The target is a YbjN domain-containing protein from Hyphomonadaceae, or possibly one domain of it. Its site combines a helical face, rich in aromatic side chains, with loops that carry several charges.

Target sequence: MPLNASSQGDIAENSMEQVERVLEDADWSYERDSRNTVHCIVPTRWGDMGAVFSIREPHQSLQFSLTLDVKPTPSRREELADLVILINDKMSLGHFDYWPGDDLVTFRHAISMTGRIGPEATEISAVIDAACASAEKFVPSMNYVIWAGKSAIDAMDMAMFETIGEA

Starting minibinder, 79 residues: DEEEEEEEFMSEEEKFKIIEEYGDLLEELEKNPNDKDTVIELQELWFKLIKAARNGDSKGFEKTAKEFDKKFKEFEKEN

Backbone model:
């Protein structure tokens, strides 16, 4: 039996098992799509949003992506991108990406598995919590830019003014 | 009888205008953060409007717009 195949399979299997445990403990809907991938539904104040956990080879990282329920119009794409830059300056865990080809805004974070056999459950929970909190805080600003003609700076100021727990 | 008010499907342009107007109202409310629960409730209604417009749900849009107007007017009377 090839030992190298078992080692790579162990990291992916260990990672997805931990993801599933965390999602089960949260009582969230999820589906294991493959050895390397779990999809789930993340409930937020602004609605349910789709998320994906995946383990990638050869880099051996556990990647998380939450797709926001936010759709820019063509004329607002550039201002939305500016807002994402401003938001990311304030992010402590994870970041937002804007995918102009598909008009998707996602929260993303990756945990390196280098030198490890899998992630800790608390790492996974922390990423989920950060994604939820960040989406809940900043989706209003994104919608102000897209639907209310606000500049990125004005929409960012609105988020910082309204933020729960802001110091 | 309840549809006798000539309930016409709003054009997409009309829906966008309402969405923009409510966004302007929310911006003004957020300058005075003393009633955060009301602002959050109005934001939830605003996001429902946006979703209804994207989904072509004209009746849902109109109902939600009426809820927004009612909630906003109640806030204005108290402030």
């Amino acid at each position: 039996m090839p030992l190298n195949a078992s080692s790579q399979g162990d990291i992916a299997e260990n990672s997805m098992e931990q993801v599933e445990r965390v999602l089960e403990d949260a009582d969230w809907s999820y589906e294991r799509d493959s050895r390397n991938t779990v999809h789930c539904i993340v409930p937020t104040r602004w609605g349910d949003m789709g998320a994906v956990f995946s383990i990638r080879e050869p880099h051996q990282s556990l990647q998380f992506s939450l797709t926001l329920d936010v759709k820019p119009t063509p004329s607002r794409r550039e201002e939305l991108a500016d807002l994402v830059i401003l938001i990311n300056d304030k992010m402590s865990l994870g970041h937002f990406d804007y995918w102009p080809g598909d008009d998707l805004v996602t929260f993303r974070h990756a945990i390196s598995m280098t030198g490890r056999i899998g992630p800790e459950a608390t790492e996974i929970s922390a990423v989920i919590d950060a994604a939820c909190a960040s989406a809940e805080k900043f989706v209003p600003s994104m919608n102000y830019v897209i639907w209310a003609g606000k500049s990125a700076i004005d929409a960012m100021d609105m988020a910082m003014f309204e933020t729960i727990g802001e110091a | 009888d309840e549809e006798e008010e000539e309930e016409e499907f709003m054009s997409e342009e009309e829906k966008f205008k309402i969405i923009e107007e409510y966004g302007d109202l929310l911006e003004e409310l957020e300058k005075n953060p003393n009633d955060k629960d009301t602002v959050i409730e109005l934001q939830e209604l605003w996001f429902k409007l946006i979703k209804a417009a994207r989904n072509g749900d004209s009746k849902g849009f109109e109902k939600t717009a009426k809820e927004f107007d009612k909630k906003f007017k109640e806030f204005e009377k108290e402030n």

All structures and binding outcomes here are predictions from modeled complexes, not measurements.

The binder began with two helices on the site. From helix 1, F16 and I19 lay against the target's W147, while D24 and E27 paired with its K150. From helix 2, W46, F47 and I50 covered the target's helical face around N143, while K51 and R54 paired with its D69. Both chains have a W46. Each variant changed the incumbent, the best binder so far, and was compared with it.

## Variant 1

The P33S variant was predicted to associate more readily than the starting design, and became the incumbent. The loop proline had only grazed the target's F161, and serine made no lasting contact, so the contacts do not explain the gain.

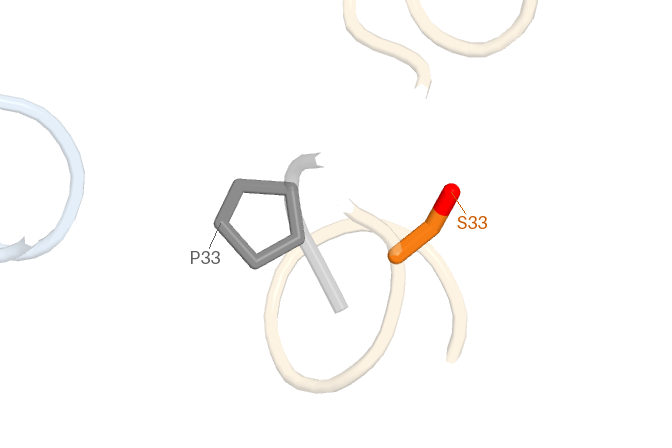
P33S, with the old binder laid onto the new pose and no target residue near enough to draw; close-ups show old side chains in gray, new ones in orange and target residues in blue. Dashes in these pictures mark polar contacts in a single prediction; the discussion ignores those that don't recur across predictions.

## Variant 2

G23E performed far worse than the incumbent in the predictions, with no reliable placement on the target. This helix 1 glycine had lightly touched the target's Y144 and A148, probably leaving too little room for a long, charged side chain.

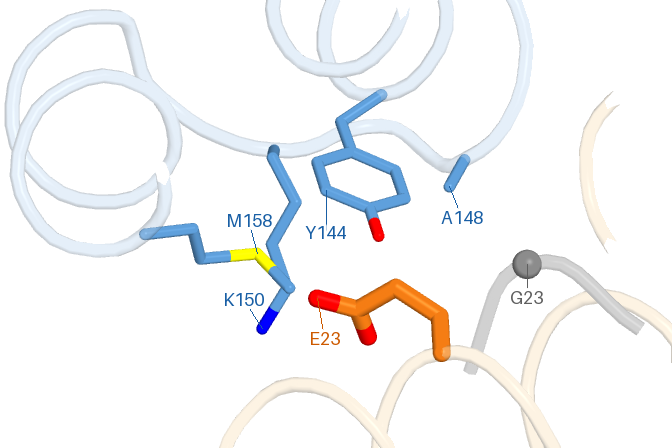
G23E with the target's Y144, A148, K150 and M158.

## Variant 3

E27Q+K36R+F47I+K51E was expected to leave binding about as it was, and was not kept. Binder Q27 traded a salt bridge to the target's K150 for a hydrogen bond, while R36 gained a bridge to the target's E162. Binder I47 lost the target's V139, P140 and N143, and E51 put a like charge beside its D69. Gains and losses may have canceled.

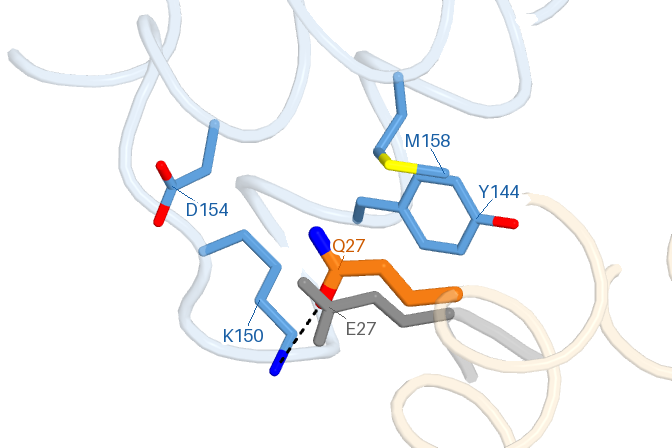
E27Q with the target's Y144, K150, D154 and M158.

## Variant 4

For E20D+L26W+F47L+I50L, the computed verdict was strongly unfavorable, and the pose was uncertain. The changes replaced helix 1 residues near the target's A148 and Y144, and both helix 2 residues against its N143. No single change can be blamed.

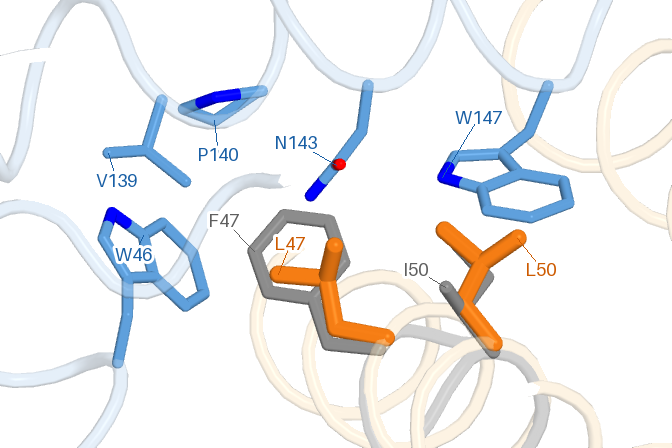
F47L+I50L, laid onto the earlier design's pose, with the target's W46, V139, P140, N143 and W147.

## Variant 5

Applied to the incumbent, F47I+I50M strongly disfavored predicted binding. Binder I47 again kept only the target's W46, while M50 retained the target's N143 and W147, and binder K51 gained a hydrogen bond to the target's backbone. Since variant 3 tolerated F47I, the flexible methionine may have fitted poorly, or the other changes there may have masked the ring's loss.

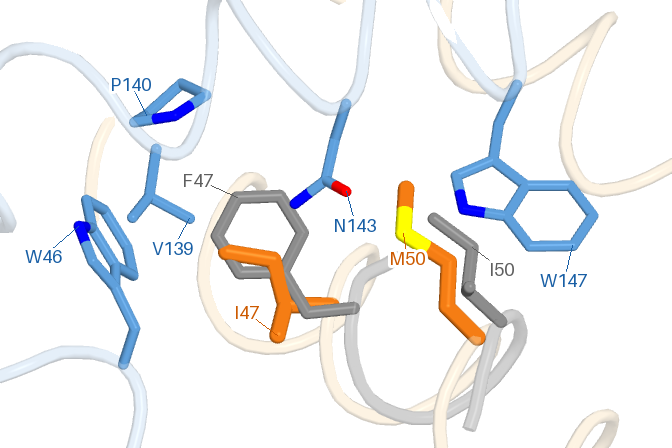
F47I+I50M with the target's W46, V139, P140, N143 and W147.

## Variant 6

With E27M+R54Q, the modeled complex strengthened greatly, giving a new incumbent. Binder M27 gave up the salt bridge to the target's K150 but packed across its Y144, K150, D154 and M158, taking up Y144 as binder L26 and E30 stopped packing there. Binder Q54 left the target's D69 and K71 for its W147. Broader packing apparently outweighed the lost salt bridges.

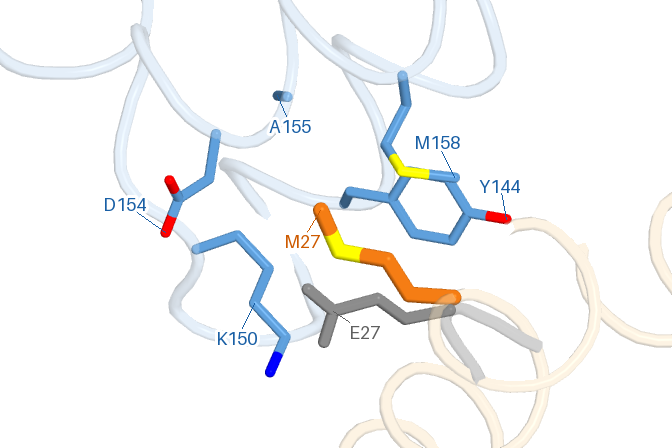
E27M with the target's Y144, K150, D154, A155 and M158.

## Variant 7

The N34G variant was predicted to associate about as readily as the incumbent, which stayed. Neither loop residue held a contact with the target, and binder L26 returned to the target's Y144 without evident benefit.

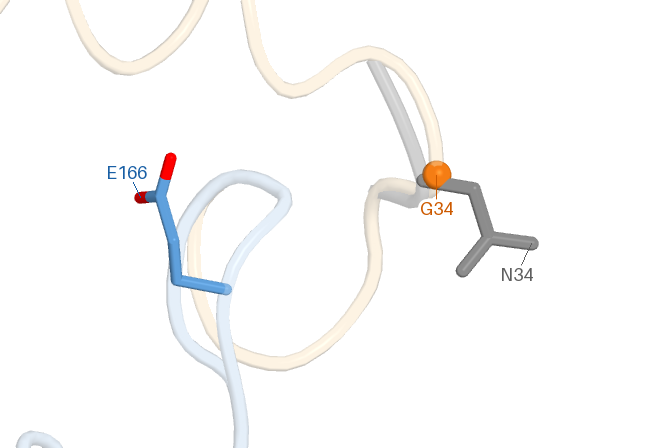
N34G with the target's E166.

## Variant 8

E20I+W46S performed far worse in the modeling and yielded no trustworthy pose. Binder E20 had rested on the target's A148, whereas binder W46 had spanned its N143, Y144, W147 and A148. Replacing that broad ring with a small polar group was the likelier cause, though it was never tried alone.

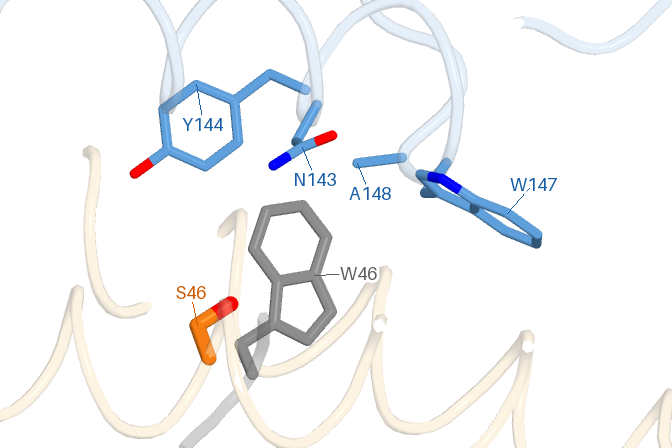
Binder W46S with the target's N143, Y144, W147 and A148.

## Variant 9

I19S+Q54R was expected to weaken binding greatly. Serine scarcely reached the target's W147, where isoleucine had packed. Binder R54 kept W147 and regained the target's D69, but binder I40 and Q43 lost the target's W46 and P140, respectively. Uncovering the W147 ring may have cost more than the salt bridge returned.

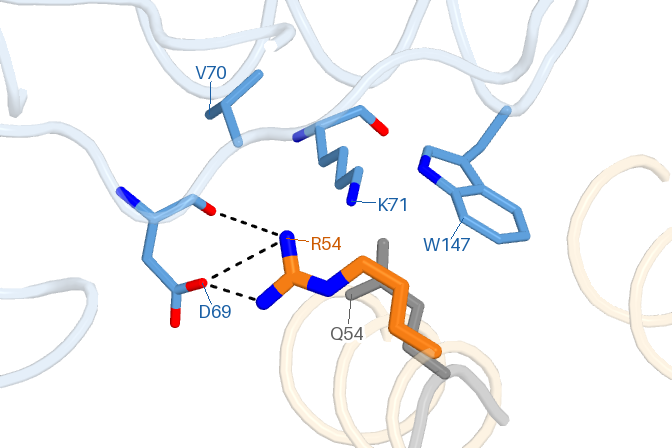
Q54R with the target's D69, V70, K71 and W147.

## Variant 10

For M27L+K31Y+F47Y+I50L, the predicted verdict was strongly unfavorable. Binder L27 lost the target's D154, Y31 added its F161, and L50 kept the old partners. Binder Y47 left the target's V139, P140 and N143 and hydrogen-bonded to its D69 and W46 backbone, while binder I19 and I40 also lost packing. New polar contacts seemingly could not replace the nonpolar fit.

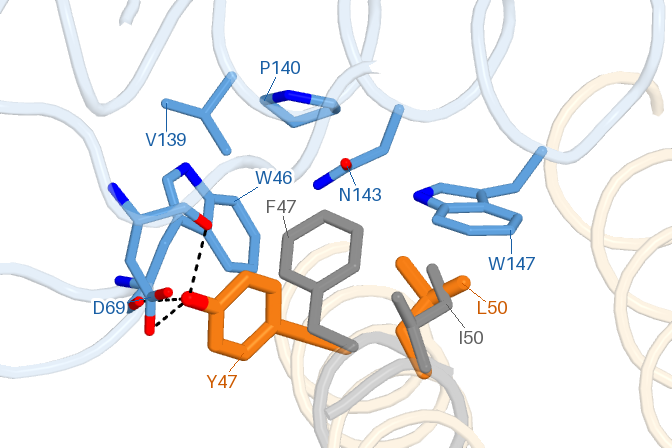
F47Y+I50L with the target's W46, D69, V139, P140, N143 and W147.

## Variant 11

Applied to the incumbent, E20K+M27F+I40D+Q43M favored predicted binding, and all four changes were carried forward. Binder K20 and F27 kept their predecessors' partners, F27 now covering them with a rigid ring. Binder D40 gave up the target's W46 but formed a salt bridge with its R45. Binder M43 replaced a hydrogen bond to the target's Y144 with packing, still touching its W46 and P140. Charge pairing and nonpolar coverage could both have helped.

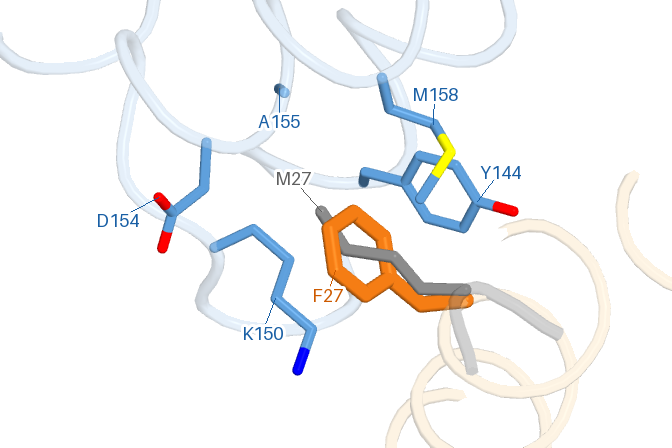
M27F with the target's Y144, K150, D154, A155 and M158.

## Variant 12

With F16Y+K31R, the modeled complex stayed about as strong, and the incumbent remained. Tyrosine lay on the target's W147 as phenylalanine had, while arginine only brushed its M158, where lysine had packed. Neither offered a new partner.

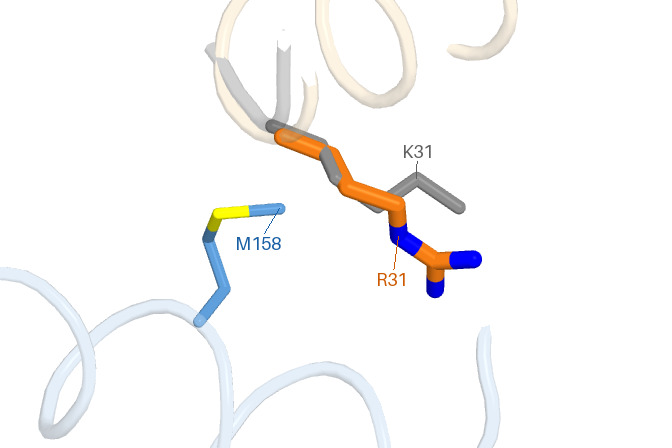
K31R with the target's M158.

## Variant 13

The Q54R variant was predicted to associate about as readily as the incumbent, and was not kept. Arginine exchanged the target's W147 for its K71 and a salt bridge to its D69, apparently an even trade. Although the backgrounds differed, this points to E27M behind variant 6's gain and I19S behind variant 9's loss.

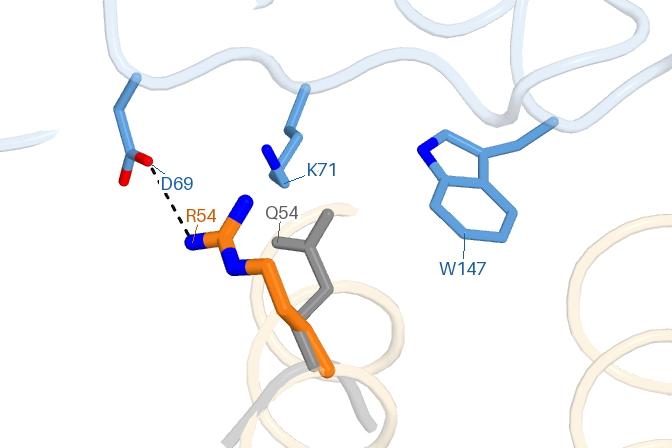
Q54R with the target's D69, K71 and W147.

## Variant 14

F16P+K20R+E30Q+N32E performed on par with the incumbent in the predictions and was set aside. Binder P16 lost the target's W147, suggesting that this contact was dispensable. Binder R20 still met the target's A148, and Q30 kept the hydrogen bond to its Y144, which needs no charge. Position 32 made no lasting contact either way.

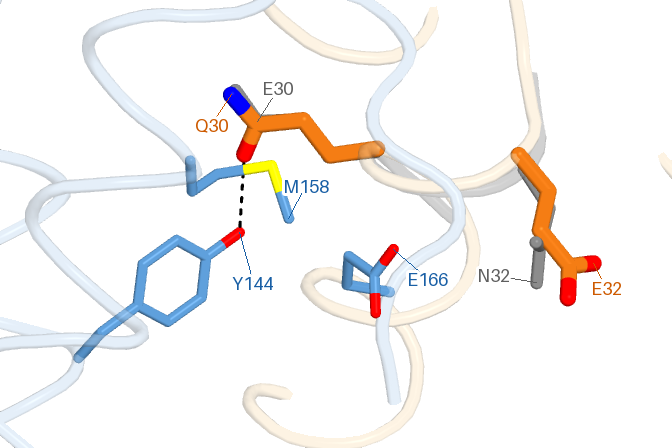
E30Q+N32E with the target's Y144, M158 and E166.

## Variant 15

F16L+F27Y was expected to leave binding much the same, so the incumbent stood. Leucine still covered the target's W147, though binder Q54 lost it. Tyrosine kept the target's Y144, K150 and M158 and swapped packing on its D154 for a backbone hydrogen bond, with no evident net gain.

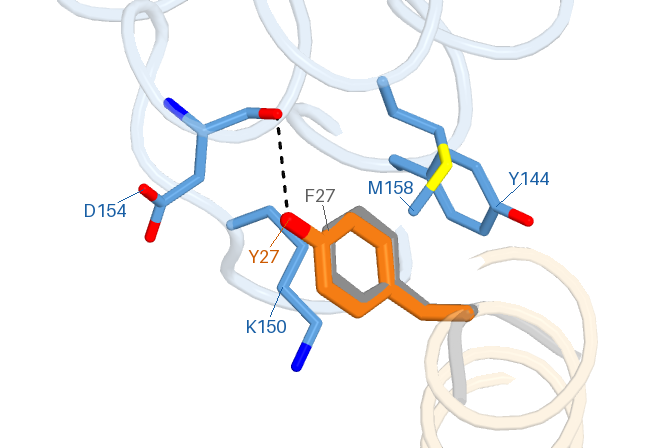
F27Y with the target's Y144, K150, D154 and M158.

## Variant 16

For N34H, the computed verdict was neutral, and the change was dropped. Asparagine had just brushed the target's T163 and histidine held no contact, consistent with a peripheral loop position.

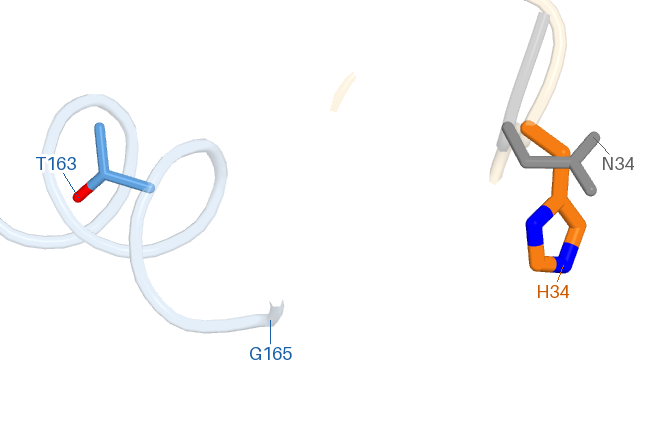
N34H with the target's T163 and G165.

## Variant 17

Applied to the incumbent, F16R+L26F+F47T+I50V strongly disfavored predicted binding. Binder R16 kept the target's W147 and F26 packed on its Y144, but the smaller T47 and V50 left its V139, P140 and N143. Binder A53 and Q54 gained contacts while D40 and M43 lost some, suggesting that helix 2 shifted once its central side chains shrank.

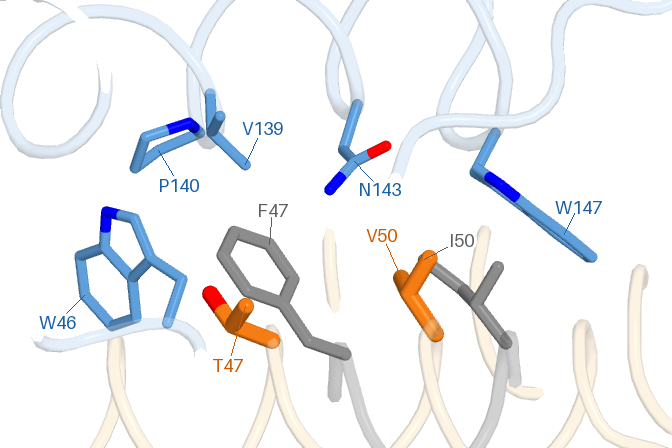
F47T+I50V with the target's W46, V139, P140, N143 and W147.

## What the target wants

The best design was variant 11, carrying E20K+E27F+P33S+I40D+Q43M+R54Q relative to the start. It was predicted to bind far better than the starting design, with a confidently modeled interface.

Final sequence: DEEEEEEEFMSEEEKFKIIKEYGDLLFELEKNSNDKDTVDELMELWFKLIKAAQNGDSKGFEKTAKEFDKKFKEFEKEN

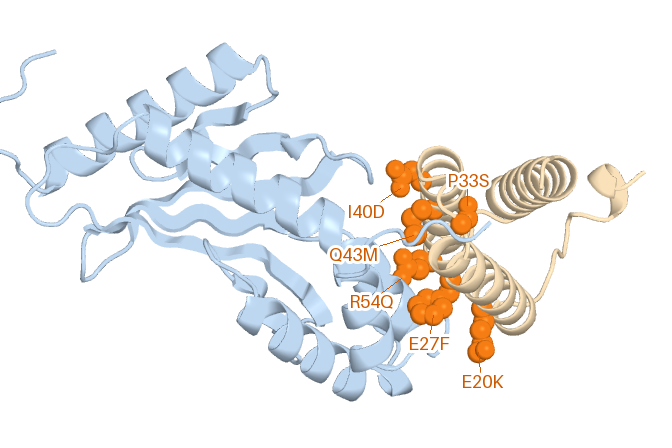
The final complex, with the target pale blue, the binder pale orange and side chains that differ from the start as orange spheres.

The predictions favor nonpolar coverage of the target's helical face. On binder helix 2, that means tryptophan at 46 across the target's N143, Y144, W147 and A148, phenylalanine at 47 against its V139 and P140, and isoleucine at 50 on its N143 and W147. On helix 1, they favor isoleucine at 19, glycine at 23, and methionine or an aromatic ring at 27, between the target's Y144 and M158.

Around this core, the best model placed binder M43 on the target's W46, P140 and Y144, and paired binder D24, D40 and K51 with the target's K150, R45 and D69. Serine was favored at binder position 33, while 16, 34 and 54 were tolerant.

The predictions argue against glutamate at binder position 23, serine at 19 or 46, and replacing 47 and 50 together. Apart from G23E, those warnings rest on combined changes, so individual contributions remain inferences.